Researcher: The target is a DUF2283 domain-containing protein: MAEVAELSKVVRTLPALVSALGQNQIFLHYDDEADILYINFNDTPVEADDSELTDDDLIIRYLSGKIVGITMLNARGKSN

The starting nanobody, numbered sequentially along its chain, is: QVQLVESGGGLVQAGGSLRLSCAVSGRTSSSYYVGWFRQAPGKEREFVAGILERDGVTYVADSAKGRFTISRDNAKNSVYLQMDSLKPEDTALYYCAAAKRITSLRNVPPSEMEYWGQGTQVTVSS

Predicted starting complex, target first:
């Protein structure tokens, strides 16, 4: 029950994310070994020409000023 | 077994350029973090630049920012370090290293690397 409730809360945030970025598709690839979540808006990853690293280990990837992907390090995170 | 082989080191005048190459073989994962590290005489091994192979995201240490560029060519299983505007303080043994996981893209500690190359010497004369 708590696990399903947490999942529902997370899934409910996805429409706002894709809408805010002007997208109607989202592709996720989780690399379990690396704990990296790759978020893309095309089924074939777009090569970026610039990137921005946030203080919370998100990398925002750009092509010609438009966001084409987000890479999340430590996706499951660690308490510490 | 992942193996890393560096090449492209040598002697160059200050202000010159070199391109280092790292050939990566023996992969058991679909993507690695690949980094360049260097060790000058009497100094600890330090992070220079790194790249996530899957999406090409890079980070370059502050000491090399604007002068060094890291790139990869996945078709050739290679990672490159283009070094421009070289200074005598860039003189060091340069290592390629790889890991499946890192905790941050900034200033990756050598202890997080799982596989190391043998190193290639870069010497910058004044």
């Amino acid at each position: 029950m708590a696990e399903v409730a947490e999942l529902s809360k997370v899934v409910r945030t996805l429409p706002a994310l894709v809408s805010a970025l002007g997208q109607n598709q989202i592709f996720l690839h989780y690399d379990d070994e690396a704990d990296i979540l790759y978020i893309n808006f095309n089924d074939t990853p777009v090569e970026a020409d610039d990137s921005e690293l946030t203080d919370d280990d998100l990398i925002i990837r750009y092509l010609s000023g438009k966001i084409v992907g987000i890479t999340m390090l430590n996706a499951r995170g660690k308490s510490n | 077994q992942v193996q890393l082989v560096e090449s492209g080191g040598g002697l160059v005048q200050a202000g010159g350029s070199l391109r280092l190459s790292c050939a990566v073989s023996g992969r058991t994962s679909s993507s690695y973090y690949v980094g360049w590290f260097r060790q000058a005489p009497g100094k600890e091994r330090e992070f220079v630049a790194g790249i996530l192979e899957r999406d090409g995201v890079t980070y370059v240490a502050d000491s090399a920012k604007g002068r060094f560029t890291i790139s990869r060519d996945n078709a050739k299983n290679s990672v490159y370090l283009q070094m421009d505007s070289l200074k005598p303080e860039d003189t060091a043994l340069y290592y390629c290293a790889a890991a499946k996981r890192i905790t941050s893209l900034r200033n990756v500690p050598p202890s997080e690397m799982e596989y190391w190359g043998q190193g290639t010497q870069v010497t910058v004369s004044s």

Modeller: All structures and outcomes here are computed predictions, with nothing measured in a lab.

Researcher: Binder Asp55, in CDR2, lies against target Tyr38 and Arg61, hydrogen-bonding to Thr71 and, through its backbone, Arg61. How is binding affected by Asp55 to Thr?

Modeller: Very negatively, in the prediction. No reliable pose emerges. Branched, neutral threonine may be unable to replace a carboxylate beside the target's arginine.

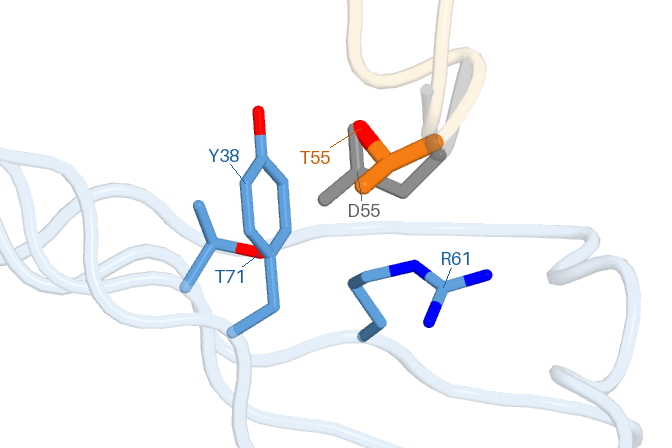
Asp55 to Thr on the earlier pose, with the old side chain gray, the new orange, and target Tyr38, Arg61 and Thr71 blue. The close-ups each come from a single predicted structure, whose polar contacts are dashed; the description keeps to bonds found in a majority of the models.

Researcher: Binder Leu105, in CDR3, rests on target Ile59. Is Leu105 to Phe expected to enhance or reduce affinity?

Modeller: Expected to do neither, so leucine stays. The ring adds target Leu53, but binder Asp55 loses its backbone hydrogen bond, perhaps offsetting that.

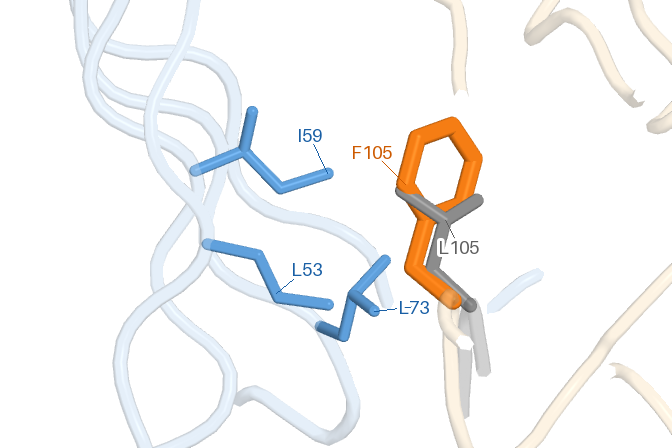
Leu105 to Phe, with target Leu53, Ile59 and Leu73.

Researcher: Binder Ser104, in CDR3, grazes target Asp57 and Leu73. Is Ser104 to Thr deleterious to binding?

Modeller: No, it is predicted to be neutral, and serine stays. Threonine makes the same faint contacts.

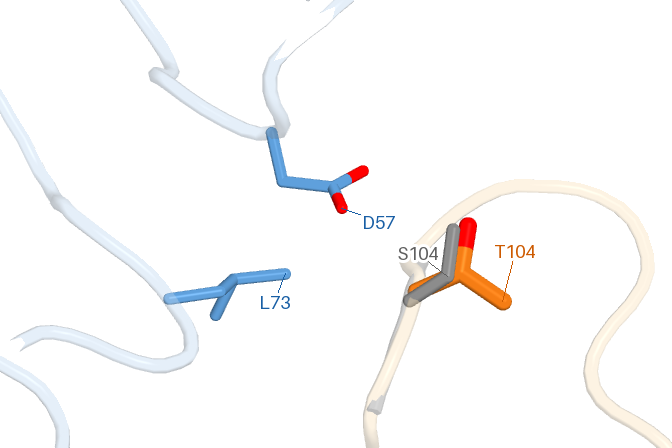
Ser104 to Thr, with target Asp57 and Leu73.

Researcher: Binder Leu52, in CDR2, brushes target Ile36, Thr71 and Leu73. Does a mutant combining Leu52 to Glu and Ser104 to Tyr outperform the working design?

Modeller: No, it is predicted to underperform, and its placement is uncertain. Charge beside a greasy patch or tyrosine's bulk could be responsible.

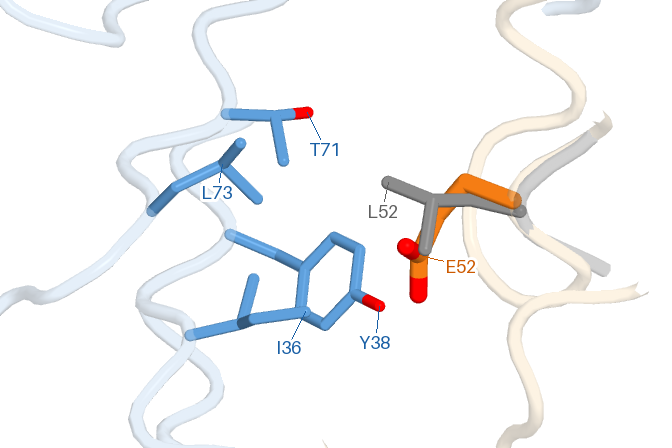
Leu52 to Glu on the earlier pose, with target Ile36, Tyr38, Thr71 and Leu73.

Researcher: Binder Ile102, in CDR3, only just reaches target Asn74. Does Ile102 to Asn favour binding or disfavour it?

Modeller: It strongly disfavours predicted binding, leaving no dependable pose. That faint contact cannot explain it; perhaps the hydrophobic side chain supports the loop.

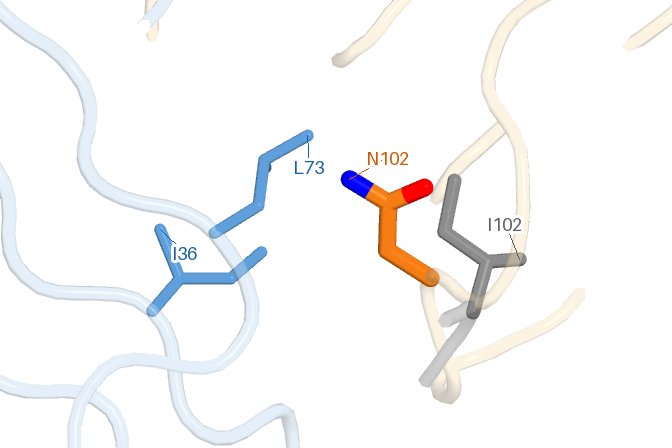
Ile102 to Asn, with target Ile36 and Leu73.

Researcher: Binder Arg54, in CDR2, lies against target His29 and Tyr38. What happens to binding with Arg54 to Phe?

Modeller: Predicted binding improves, and this becomes the working design. Phenylalanine keeps both contacts, and it and binder Asp55 now reach target Pro45. A flat aromatic face probably suits these three rings.

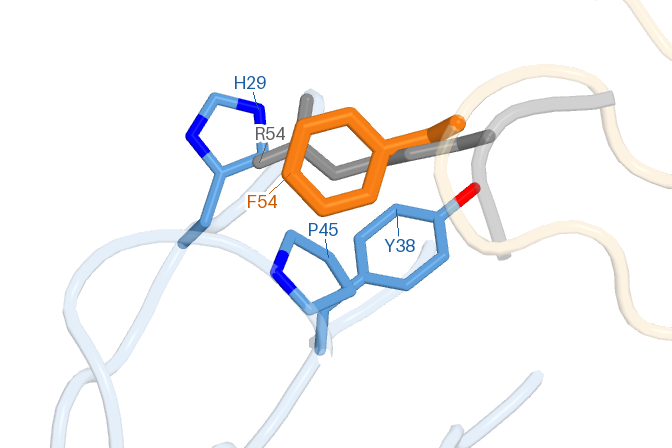
Arg54 to Phe, with target His29, Tyr38 and Pro45.

Researcher: Binder Leu52 now rests on target Ile36, and binder Leu105 on target Ile59. How is binding affected by Leu52 to Val with Leu105 to Phe?

Modeller: Negatively, as modelled, with no trustworthy pose. Phe105 alone was neutral earlier, so I suspect valine is too short at 52.

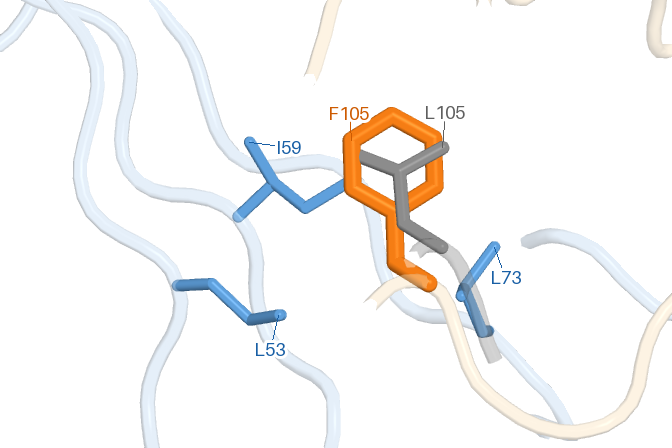
Leu105 to Phe, with target Leu53, Ile59 and Leu73.

Researcher: Binder Arg101, in CDR3, contacts target Ala34. Is Arg101 to Ser expected to enhance or reduce affinity?

Modeller: Expected to reduce it. Serine merely skims target Glu33 and Ala34. This acidic stretch probably prefers a long, positive side chain.

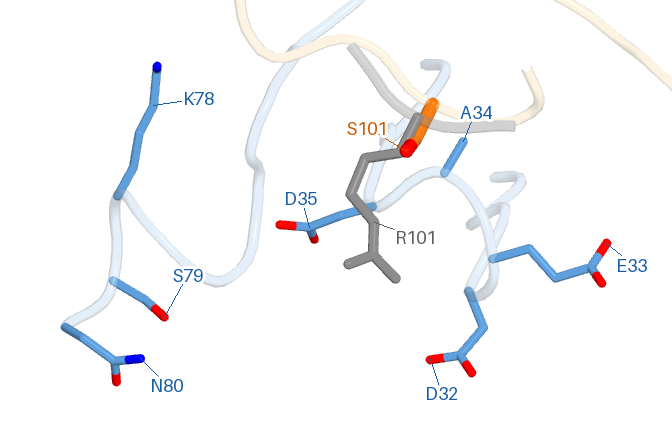
Arg101 to Ser, with target residues including Glu33, Ala34, Asp35 and Lys78.

Researcher: Binder Phe54 touches target His29, Tyr38 and Pro45, while binder Ile102 grazes target Asn74. Is Phe54 to Lys with Ile102 to His deleterious?

Modeller: Yes, severely so in the prediction, and the pose is unresolved. Both swap hydrophobic side chains for polar ones, so either could contribute.

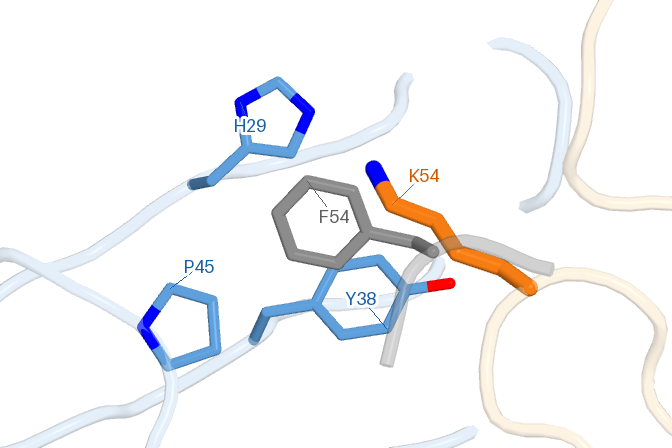
Phe54 to Lys, with target His29, Tyr38 and Pro45.

Researcher: Binder Leu105 still meets target Ile59. With Phe54 present, does the Leu105 to Phe mutant outperform the working design?

Modeller: No, they are predicted to perform alike, so leucine remains. The ring gains target Leu73, possibly balanced by binder Thr103 losing its backbone hydrogen bond to target Asn74.

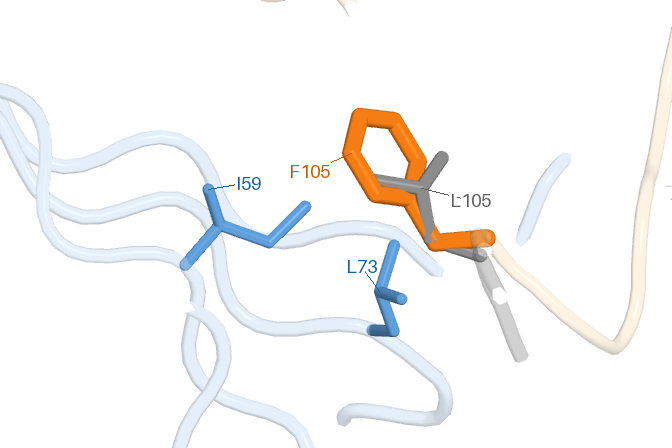
Leu105 to Phe, with target Ile59 and Leu73.

Researcher: Does Phe54 to Ile, replacing the ring against target His29, Tyr38 and Pro45, favour binding or disfavour it?

Modeller: It disfavours modelled binding. Isoleucine keeps only Tyr38, and binder Asp55 loses its packing against target Tyr38 and Pro45. CDR3 gains contacts, but apparently too little to replace the ring.

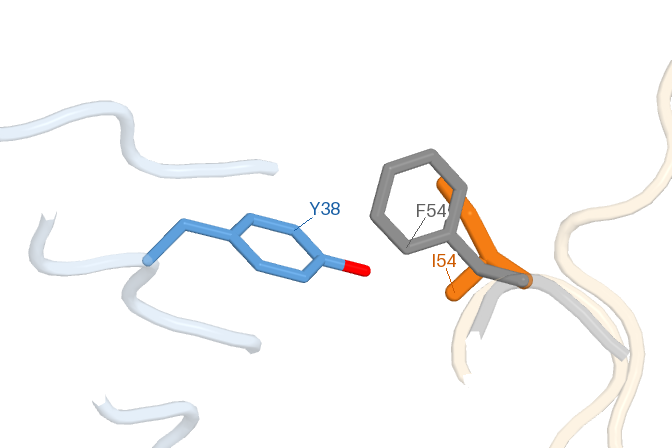
Phe54 to Ile, with the old binder laid onto the new pose beside target Tyr38.

Researcher: Binder Asp55 touches target Tyr38, Pro45 and Arg61 and hydrogen-bonds to Thr71. What happens with Asp55 to Glu?

Modeller: Predicted binding deteriorates, with no convincing placement. The charge is unchanged, so, taken with threonine, this suggests aspartate's size and shape matter.

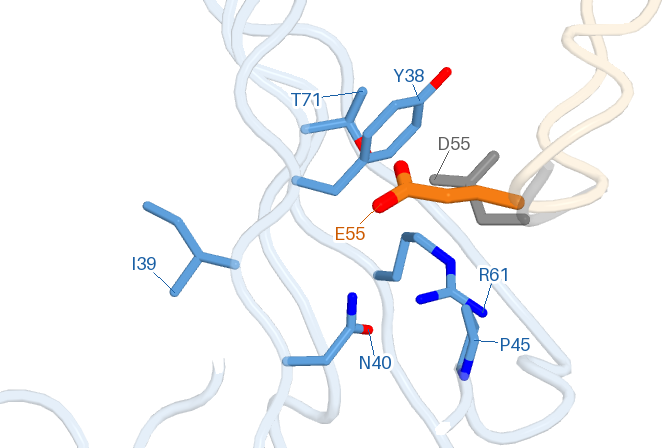
Asp55 to Glu on the earlier pose, with target residues including Tyr38, Pro45, Arg61 and Thr71.

Researcher: Binder Val57, in CDR2, contacts target Ile59 and Arg61, sharing Ile59 with binder Leu105. How is binding affected by Val57 to Ala with Leu105 to Phe?

Modeller: Positively, by prediction, and both are carried forward. Alanine keeps target Ile59, while phenylalanine spans target Leu53, Ile59 and Leu73. Since Phe105 alone was neutral, alanine makes the difference here, perhaps by giving the ring room. Its effect without Phe105 is unknown.

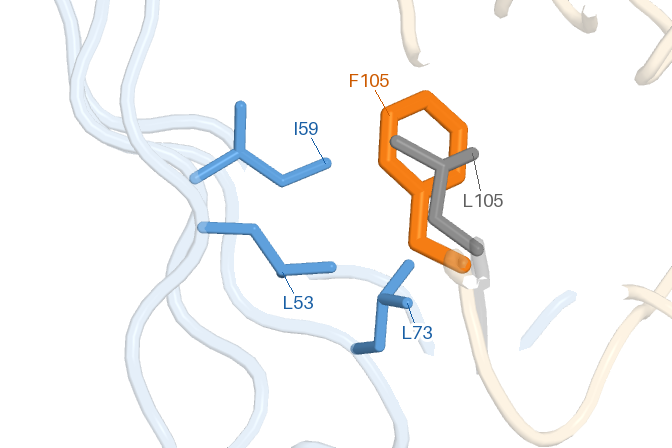
Leu105 to Phe, with target Leu53, Ile59 and Leu73.

Researcher: Binder Phe54 retains its partners, and binder Arg101 now touches target Ala34, salt-bridges Asp35 and hydrogen-bonds to Asn74. Is Phe54 to Arg with Arg101 to Ser expected to enhance or reduce affinity?

Modeller: Expected to reduce it greatly. Arg54 hydrogen-bonds to target His29 but loses Pro45, and serine keeps only target Ala34. Each was the poorer residue in earlier comparisons, so both probably contribute.

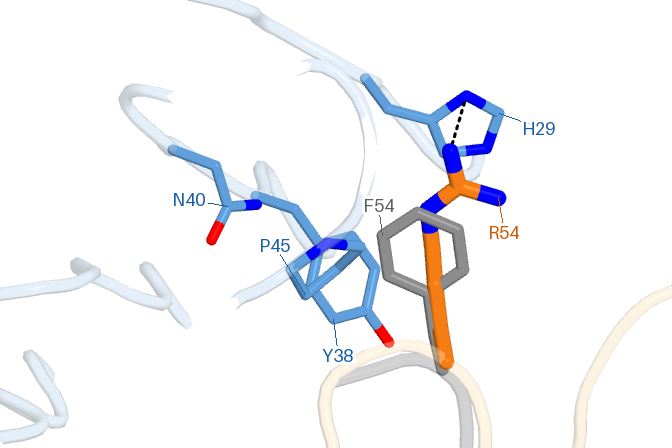
Phe54 to Arg, with target His29, Tyr38, Asn40 and Pro45.

Researcher: Binder Ser29, in CDR1, lightly touches target Glu33. Is Ser29 to Arg with Phe54 to Val deleterious?

Modeller: Yes, it is predicted to be highly deleterious. Arginine forms salt bridges with target Asp31 and Glu33, but valine keeps only target Tyr38, and binder Asp55 loses contacts, including its backbone hydrogen bond. The resemblance to Ile54 points to the missing ring, though neither mutation is isolated.

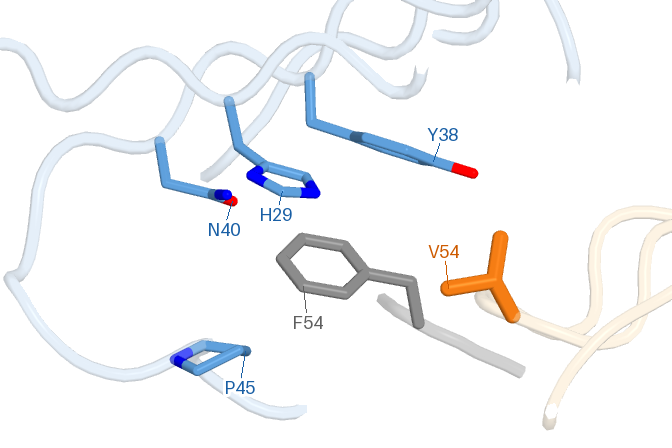
Phe54 to Val, with target His29, Tyr38, Asn40 and Pro45.

Researcher: From those same starting contacts, does Ser29 to Arg with Phe54 to Pro outperform the working design?

Modeller: No, it underperforms by a wide computed margin. The binder sits differently, with arginine bridging to target Asp57 and proline against target Ile36, Thr71 and Leu73. Proline may distort CDR2, although arginine could also drive the shift.

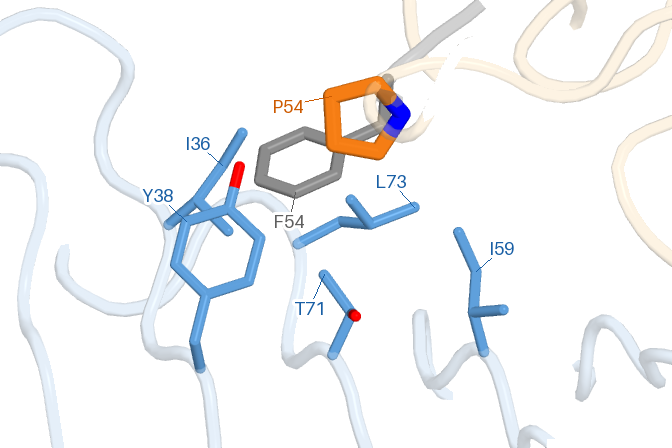
Phe54 to Pro, with the old binder laid onto the new pose beside target Ile36, Tyr38, Ile59, Thr71 and Leu73.

Researcher: Binder Ser104 still grazes target Asp57 and Leu73. In this working design, does Ser104 to Thr favour binding or disfavour it?

Modeller: It favours predicted binding and is kept. Its own contacts stay faint, while binder Arg101 trades packing on target Asp35 for Lys78. The contacts don't clearly explain why a formerly neutral mutation now helps.

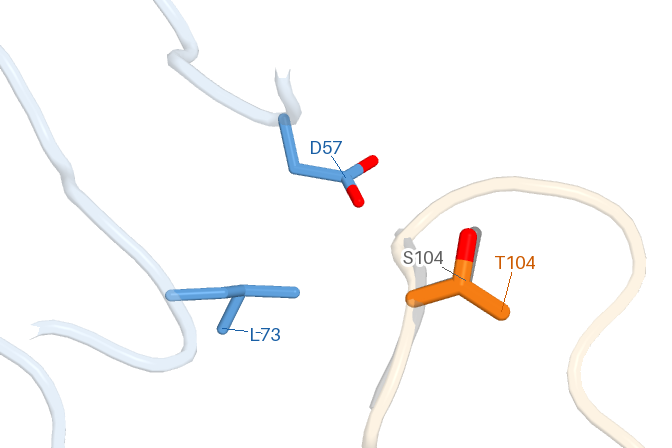
Ser104 to Thr, with target Asp57 and Leu73.

Researcher: Which design is best overall?

Modeller: The one carrying Arg54 to Phe, Val57 to Ala, Ser104 to Thr and Leu105 to Phe: QVQLVESGGGLVQAGGSLRLSCAVSGRTSSSYYVGWFRQAPGKEREFVAGILEFDGATYVADSAKGRFTISRDNAKNSVYLQMDSLKPEDTALYYCAAAKRITTFRNVPPSEMEYWGQGTQVTVSS

Its predicted binding is far better than the starting design's, with moderate confidence in the interface.

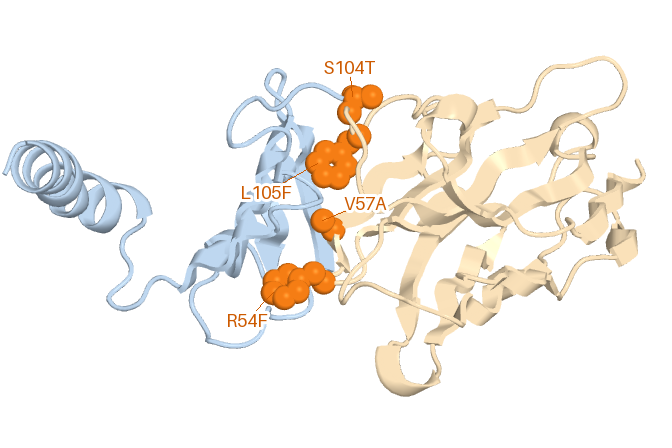
The final complex, with the target pale blue, the binder pale orange and the changed side chains as orange spheres.

Researcher: What does this target want from a binder?

Modeller: In CDR2, the predictions favour an aromatic ring at 54 against target His29, Tyr38 and Pro45, aspartate at 55 for target Arg61 and Thr71, and leucine at 52 against target Ile36. They favour a small residue at 57 paired with phenylalanine at 105, covering the target's hydrophobic Leu53, Ile59 and Leu73.

Elsewhere in CDR3, they favour arginine at 101 near target Asp35, isoleucine at 102, and threonine at 104 once the other changes are present. Binder Arg72 salt-bridges target Glu47, and binder Thr103 hydrogen-bonds to target Asn74, but neither is tested by mutation.

They argue against giving up the ring at 54, even for extra salt bridges elsewhere, and against reshaping Asp55, shortening Arg101, or putting polar residues at 102 and probably 52.